# Reading a caspase-3 minibinder, variant by variant

Caspase-3 is a cysteine protease that dismantles cellular proteins during apoptosis. Our target is the version from the frog genus Ranoidea, and the binder is a 69-residue miniprotein.

Target sequence: MAEEEGHSFQNVTEPSDSNRKNYSITRDEDLEDIKKYKYDLDYPEKGVCVIINMEKLDDELIYKEKLKTGNRPGTNKDVESLSEVFTSYGFEVRIENNATAGRIAEVMKEVAEEDHSQRGCFVCVVLSHGKDGGFYCYDDFMEEEFLFNLFKGESCKQLVGKPKLFFIQACRGDKFDSGVTPYASVATTSTGRIPIEADFLCHYSTSQGYVAFRHVSYGSWFIQSLCEMLKKYGKKYELMQILTRVNHKVALEYEANGKKEMPCIVSKLTKDLYL

Starting binder: MTVTLSDRGVLYVDKTFENPDTGELEARQFVYLLPEDVTDEEIQAIVDGLETADLATLREIYENTIYPD

Folding the sequences together gives this model.
Amino acid sequence: MAEEEGHSFQNVTEPSDSNRKNYSITRDEDLEDIKKYKYDLDYPEKGVCVIINMEKLDDELIYKEKLKTGNRPGTNKDVESLSEVFTSYGFEVRIENNATAGRIAEVMKEVAEEDHSQRGCFVCVVLSHGKDGGFYCYDDFMEEEFLFNLFKGESCKQLVGKPKLFFIQACRGDKFDSGVTPYASVATTSTGRIPIEADFLCHYSTSQGYVAFRHVSYGSWFIQSLCEMLKKYGKKYELMQILTRVNHKVALEYEANGKKEMPCIVSKLTKDLYL
Amino acid sequence: MTVTLSDRGVLYVDKTFENPDTGELEARQFVYLLPEDVTDEEIQAIVDGLETADLATLREIYENTIYPD
Repeated sequence: MAEEEGHSFQNVTEPSDSNRKNYSITRDEDLEDIKKYKYDLDYPEKGVCVIINMEKLDDELIYKEKLKTGNRPGTNKDVESLSEVFTSYGFEVRIENNATAGRIAEVMKEVAEEDHSQRGCFVCVVLSHGKDGGFYCYDDFMEEEFLFNLFKGESCKQLVGKPKLFFIQACRGDKFDSGVTPYASVATTSTGRIPIEADFLCHYSTSQGYVAFRHVSYGSWFIQSLCEMLKKYGKKYELMQILTRVNHKVALEYEANGKKEMPCIVSKLTKDLYL
Repeated sequence: MTVTLSDRGVLYVDKTFENPDTGELEARQFVYLLPEDVTDEEIQAIVDGLETADLATLREIYENTIYPD
């Protein structure tokens, strides 16, 4: 039997599977690319998930704001589904039921001031009536920008560079939809500093100016779809792929008396997110 | 029973009925998203149907109600 004197080293036979590139070795470029384009969620804690749930609103507010549908039966089904799915992802779920604007402002300010150093992410879900620019608390209207500002840049330094996710089930106006409205654009920078607006995602149940729908028994079209898609796909798929499937499901599978709902993703995320 | 038609073609019907199990009055709002070409006769048929429906039918209709948020 002829033997290679080159015992020493490379077997000169070509392995049948040697068509693979020499990229099987991890390189510094691959590590840099991963760090550059993927959020690091390797933290001891996933983060806090706050659910702001309005099942009941103050009668004076309902009258004053002409909220003809009044209370929100079905919303507790959304709370149940959200709690289950976000707990399964490792979030610490917190629920504020029927809270006043003052209580919500207090709670969310306290959350923004917590120690987030060991947390990778933040989630807030809003379940209420709404109009353009915000949502109703038990006793008053809250602008959504007020809520976002608590978590921006210098106001919440420990969440800088970490994804801040908002899911909003509320009307954004009084139009009924027979079509879909375009989304706003995102600005970027390359200075190494992070813009105060960076790393926010807001997924609205409907397009700006339009109505969102809630079933009295099954919950909202948007939240139920969100929970279903997160449950089915969340362990393997990047968040935008999952949320696009939420948009698909709501837009194509739901209708009420010829009326439609088109969810809207407003992303200022700067990296891929795997929850 | 109170009937309200919004400018945008949403019919709200507020109806109170007695729960036969408890004897308590229950108030429910029924919401109909009307097509643009709905006629007054069609609206009246919806209202008349709610006026005359038995309790089992009212409960079934309510459980399938979809509300705008």

The site on the target is mostly loops, gathered around a short strand running from Phe213 to His215. It mixes charged residues, such as Lys68, Arg72, Asp174 and Arg214, with the aromatic rings of Phe176, Phe213 and Trp221.

All structures and binding effects here come from computation, not measurement. Each variant is compared with the parent sequence, meaning the best design so far, and every mutation is in the binder.

## P35N + Y67Q

Is P35N + Y67Q a good idea or a bad idea for binding?

Prediction: A good idea. Modelled affinity rises, and this variant becomes the parent sequence.

Binder Pro35 sits in a loop with no lasting target contact, whereas the amide of Asn35 hydrogen-bonds to target Asn257. On the binder's last strand, Tyr67 rests against target Thr69. Gln67 instead lies against target Pro73 and Val216, keeping the backbone pairing with Arg214 and adding a hydrogen bond to it. Either new bond could help, and this variant alone cannot separate them.

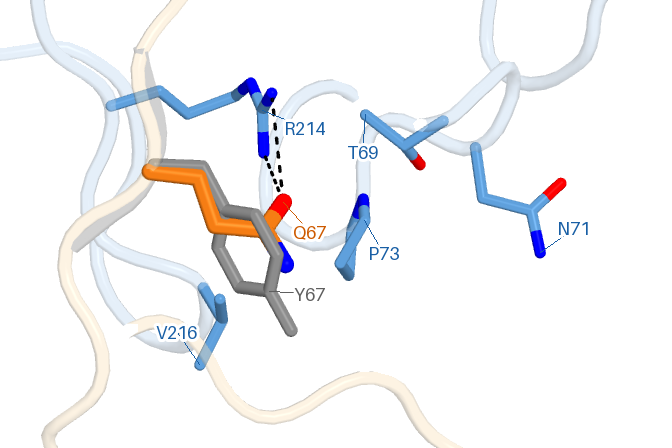
Y67Q near target Thr69, Pro73, Arg214 and Val216, with the old side chain in gray, the new one in orange and target residues in blue. These views use one predicted model apiece and draw its polar contacts as dashes; only those that persist from model to model count as bonds in the text.

## Q29L

Is Q29L bad news for binding?

Prediction: No, the computed effect is about neutral. The parent sequence stays.

Gln29, on the binder's third strand, hydrogen-bonds to the backbone of target Lys68 and touches Thr69. Leucine keeps the Thr69 contact but has no polar group for the bond, which suggests that bond adds little.

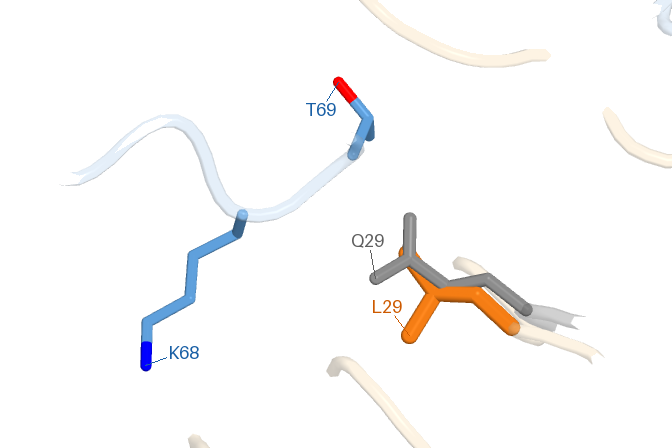
Q29L beside target Lys68 and Thr69.

## T65Y + I66M

What does T65Y + I66M do to binding?

Prediction: Greatly reduced binding is expected, so neither mutation is kept.

Binder Thr65, in a loop, pairs its backbone with target Val216. Next door, Ile66 nestles among target Phe213, His215, Trp221 and Ala256. The variant cannot be placed reliably on the target, so there are no new contacts to read. A bulky tyrosine or a longer, floppier methionine may spoil a close fit.

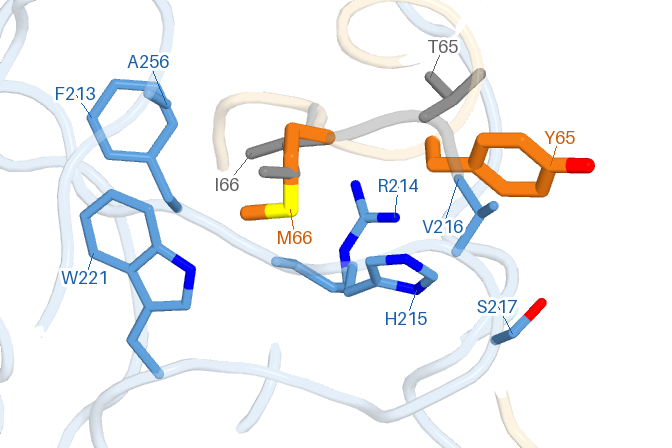
T65Y + I66M with target Phe213, His215, Val216 and Trp221.

## E63D

Would we expect E63D to bind less well than the parent sequence?

Prediction: No, comparable binding is expected. Glu63 stays.

This residue in the binder's second helix hydrogen-bonds to target Ser217 through its backbone. Aspartate keeps both that bond and the negative charge, so glutamate's extra length appears unnecessary.

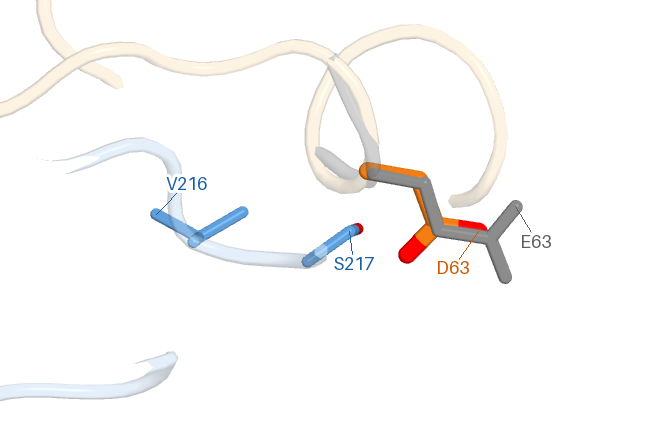
E63D next to target Val216 and Ser217.

## Q67Y

Good idea or bad idea for binding: Q67Y?

Prediction: Neither, really. Modelled binding holds steady, and Gln67 remains.

Restoring the binder's tyrosine gives up the side-chain hydrogen bond to target Arg214, but the ring lies against Thr69 and Arg214 as well as Pro73 and Val216. The backbone pairing survives. Since the two residues perform alike here, the earlier gain probably comes from P35N.

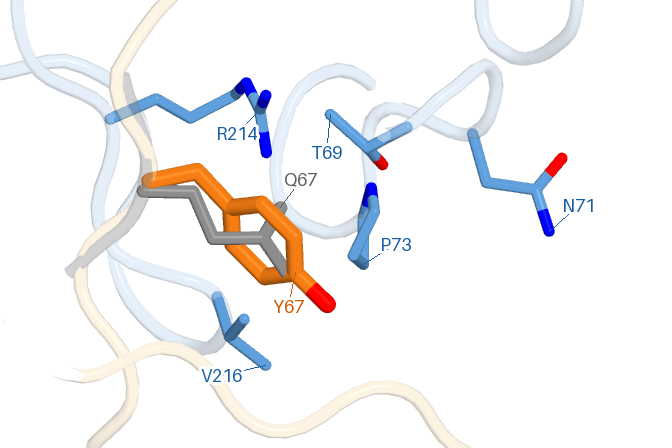
Q67Y among target Thr69, Pro73, Arg214 and Val216.

## L33F

Does L33F spell trouble for binding?

Prediction: No, good news: computed binding rises, and Phe33 joins the parent sequence.

On the binder's third strand, leucine and phenylalanine both touch target Phe176, Phe213 and Ala256, with a backbone hydrogen bond to Asn257. The partners are unchanged, so they alone do not explain the gain. A larger, flat ring plausibly fits better against the two target phenylalanines.

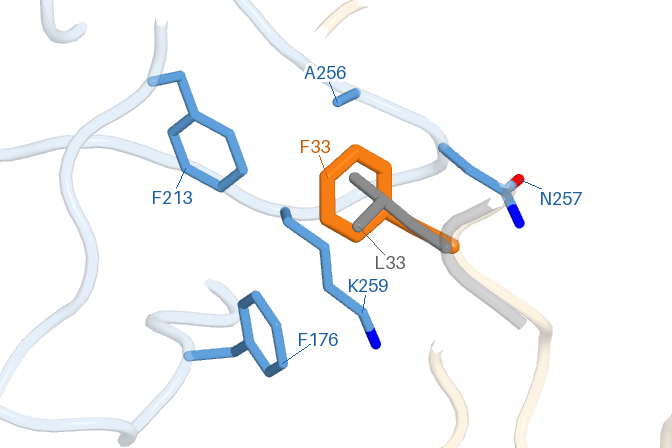
L33F with target Phe176, Phe213, Ala256 and Asn257.

## R8Q + F33Q + D69Y

What is the binding consequence of R8Q + F33Q + D69Y?

Prediction: Sharply reduced binding in the model. None of the three is carried forward.

In the parent, binder loop residue Arg8 forms a salt bridge with target Asp174 and leans on Phe176, while binder Phe33 covers the aromatic patch. The binder's terminal Asp69 forms salt bridges with target Arg72 and Arg214 and a hydrogen bond with Gln169.

The variant has no dependable bound arrangement. It removes two complementary charges and makes a hydrophobic residue polar, and any of these changes could be responsible.

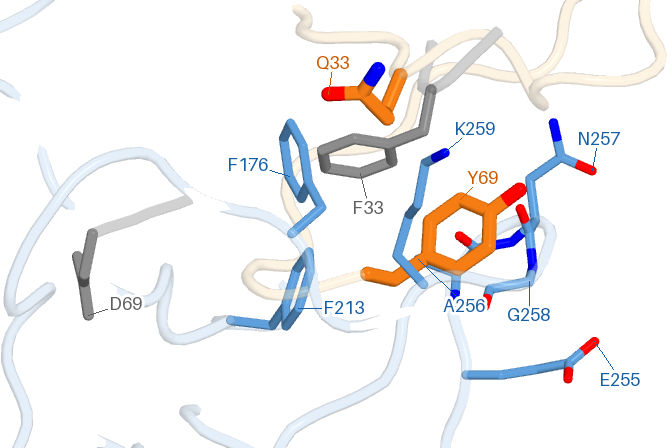
F33Q + D69Y, with the variant overlaid on the parent's pose, and target Phe176, Phe213, Ala256 and Asn257.

## E63T

Should we anticipate weaker binding from E63T?

Prediction: Yes, far weaker binding is predicted. The parent sequence stands.

Binder Glu63 holds target Ser217 only through its backbone, yet with threonine the model finds no convincing placement. The contacts do not explain this. Since aspartate is tolerated, one possibility is that threonine, branched close to the backbone, distorts the helix leading into the last strand. The lost charge might also matter.

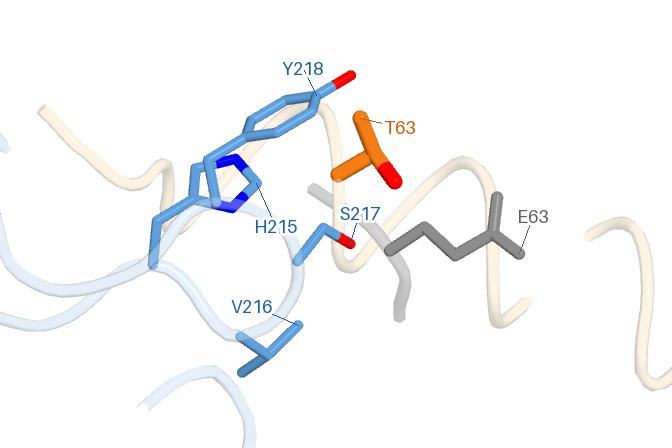
E63T overlaid on the parent's pose, near target His215, Val216, Ser217 and Tyr218.

## D69V

Is D69V a good move or a bad one for binding?

Prediction: A bad one. Modelled binding drops steeply, and Asp69 is retained.

The binder's aspartate offers a carboxylate to target Arg72, Arg214 and Gln169, while its backbone bonds to His129, Gly130 and Ala212. Valine's side chain offers neither charge nor hydrogen bonds, and no trustworthy complex emerges. This single mutation points to Asp69 as an anchor in a positively charged pocket.

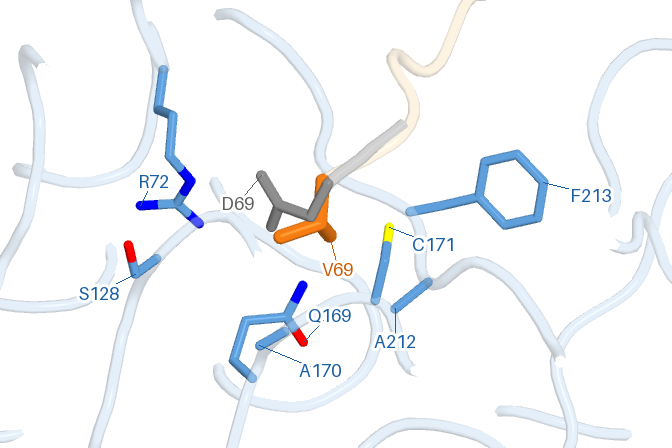
D69V with target Arg72, Gln169, Cys171 and Ala212.

## T65M + I66Y

Is T65M + I66Y bad news for binding?

Prediction: Yes, computed binding suffers badly, and the pair is dropped.

Binder Thr65 normally lies along target Val216, and Ile66 sits against target Phe213, His215 and Trp221. With methionine and tyrosine, the binder's position becomes too uncertain to assign contacts. Tyrosine may be too large for isoleucine's niche, but positions 65 and 66 again change together, so neither can take the blame alone.

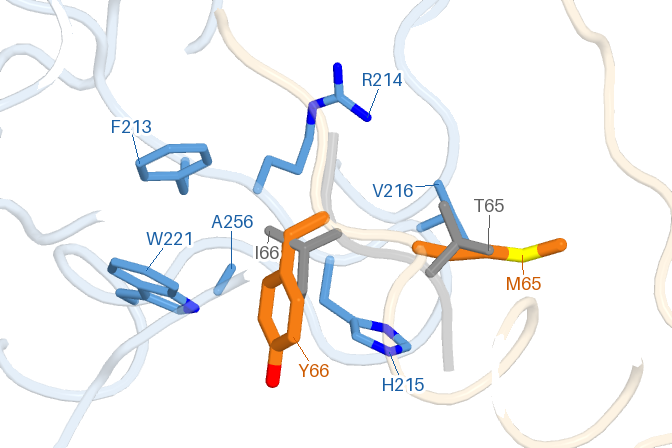
T65M + I66Y beside target Phe213, His215, Val216 and Trp221.

## Y12P

How does Y12P affect binding?

Prediction: Reduced binding is expected, so Tyr12 stays.

Tyr12, on the binder's second strand, rests on target Lys68, which proline only grazes. Elsewhere, binder Asn35 loses its hydrogen bond to target Asn257, although the binder's tail gains contacts with target Thr69 and Ser128. Proline lacks a backbone NH for strand pairing, so it may also disturb the binder's sheet.

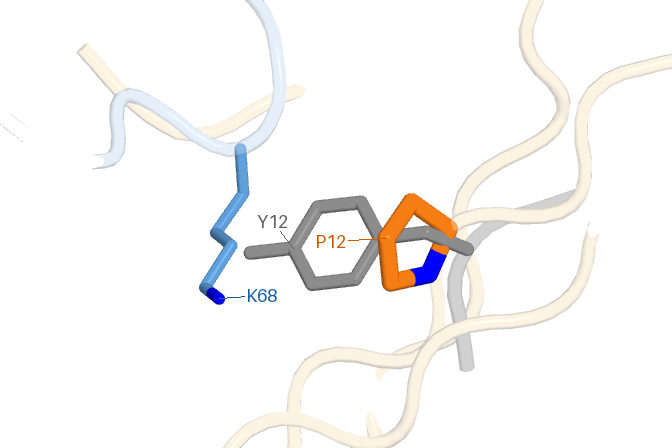
Y12P next to target Lys68.

## S6D + L55Y + P68M

Would we expect S6D + L55Y + P68M to bind less well than the parent sequence?

Prediction: No, better binding is expected. All three mutations enter the parent sequence.

Pro68, on the binder's last strand, only skims the target. Met68 settles against target Phe176, Val211 and Phe213, a nonpolar surface suited to its flexible side chain. Binder Asp69 also gains contact with target Ser128.

Neither Ser6, in the binder's first strand, nor Leu55, in its second helix, keeps a steady target contact. Asp6 just brushes target Lys68, and Tyr55 remains unengaged. Met68 is thus the likeliest contributor, though it is not isolated here.

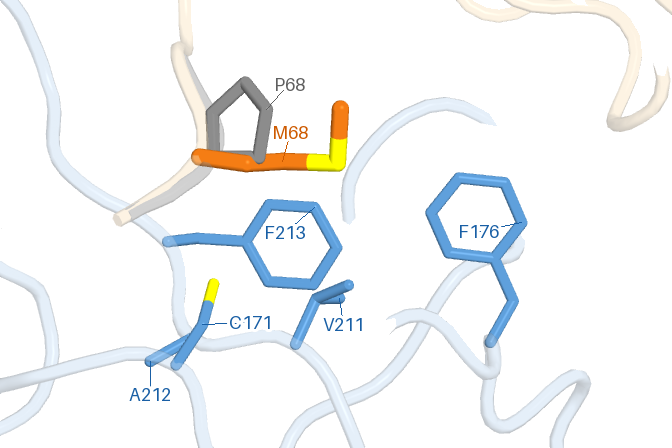
P68M with target Phe176, Val211 and Phe213.

## Q67Y + M68P

Q67Y + M68P: good idea or bad idea for binding?

Prediction: A bad idea. Modelled binding drops, and the parent sequence is unchanged.

Binder Tyr67 again trades a hydrogen bond to target Arg214 for broader packing. Pro68 gives up methionine's hold on target Phe176, Val211 and Phe213, while binder Thr65 and Asp69 lose packing with target Val216 and Ser128, respectively. Because Q67Y alone is neutral in an earlier parent, losing Met68 is the probable cause.

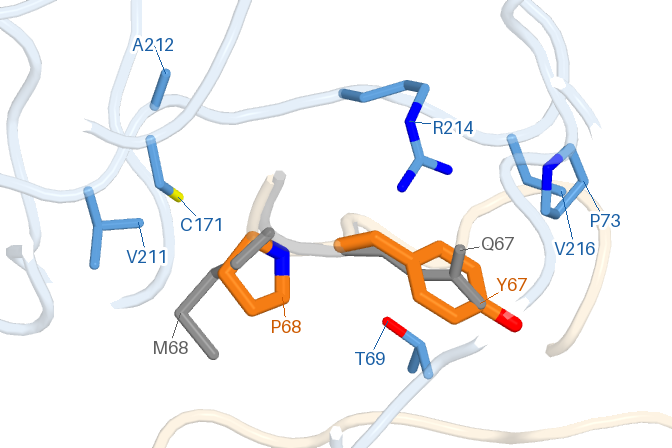
Q67Y + M68P among target Thr69, Pro73, Val211, Arg214 and Val216.

## E63S + N64S + D69N

Does E63S + N64S + D69N mean bad news for binding?

Prediction: Yes, computed binding suffers, and none of these is kept.

In the binder's second helix, Ser63 keeps the backbone bond to target Ser217, and Ser64, like Asn64, hardly reaches target His215. Binder Asn69 stays in the pocket, but the salt bridges to target Arg72 and Arg214 become hydrogen bonds, and the bonds to Gln169 and Gly130 disappear. Binder Tyr62 also loses contact with target Pro73. The missing charge at position 69 is the most plausible cause, although the serines may contribute.

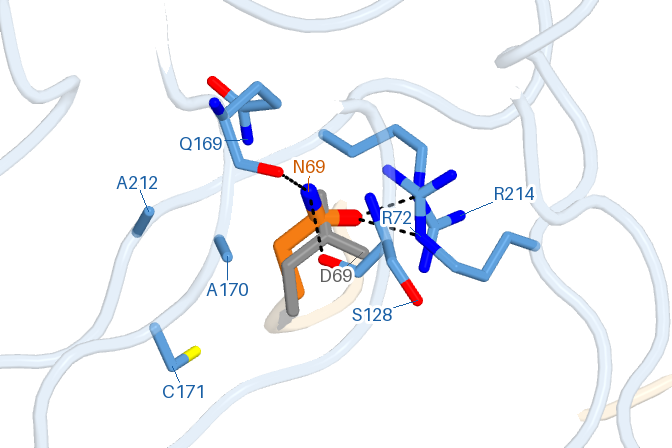
D69N with target Arg72, Gln169, Cys171 and Arg214.

## The resulting design

The best design carries S6D + L33F + P35N + L55Y + Y67Q + P68M. It is predicted to bind far better than the start, with a confidently modelled interface.

Final binder: MTVTLDDRGVLYVDKTFENPDTGELEARQFVYFLNEDVTDEEIQAIVDGLETADYATLREIYENTIQMD

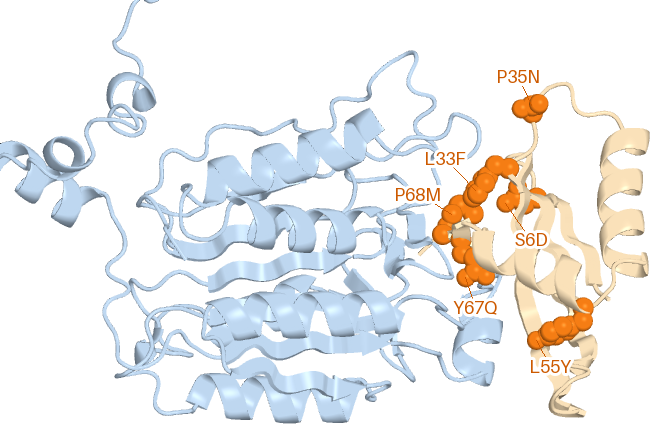
The whole final complex, with the target in pale blue, the binder in pale orange and side chains that differ from the start as orange spheres.

## What this target wants

The predictions favor a binder whose tail pairs backbone to backbone with target Ala212, Arg214 and Val216, ending in an aspartate at position 69 that meets target Arg72 and Arg214. They also favor hydrophobic cover for target Phe176 and Phe213, supplied by an aromatic ring at binder position 33 and, probably, methionine at 68. Asparagine at binder position 35 appears to add a useful hydrogen bond.

The binder's compact Thr65 and Ile66 are best kept as a pair. There is more freedom at position 67 (glutamine or tyrosine), 29 (glutamine or leucine) and 63 (glutamate or aspartate).

The predictions argue against an uncharged side chain at binder position 69, replacing 65 and 66 together with longer side chains, threonine at 63 and proline at 12.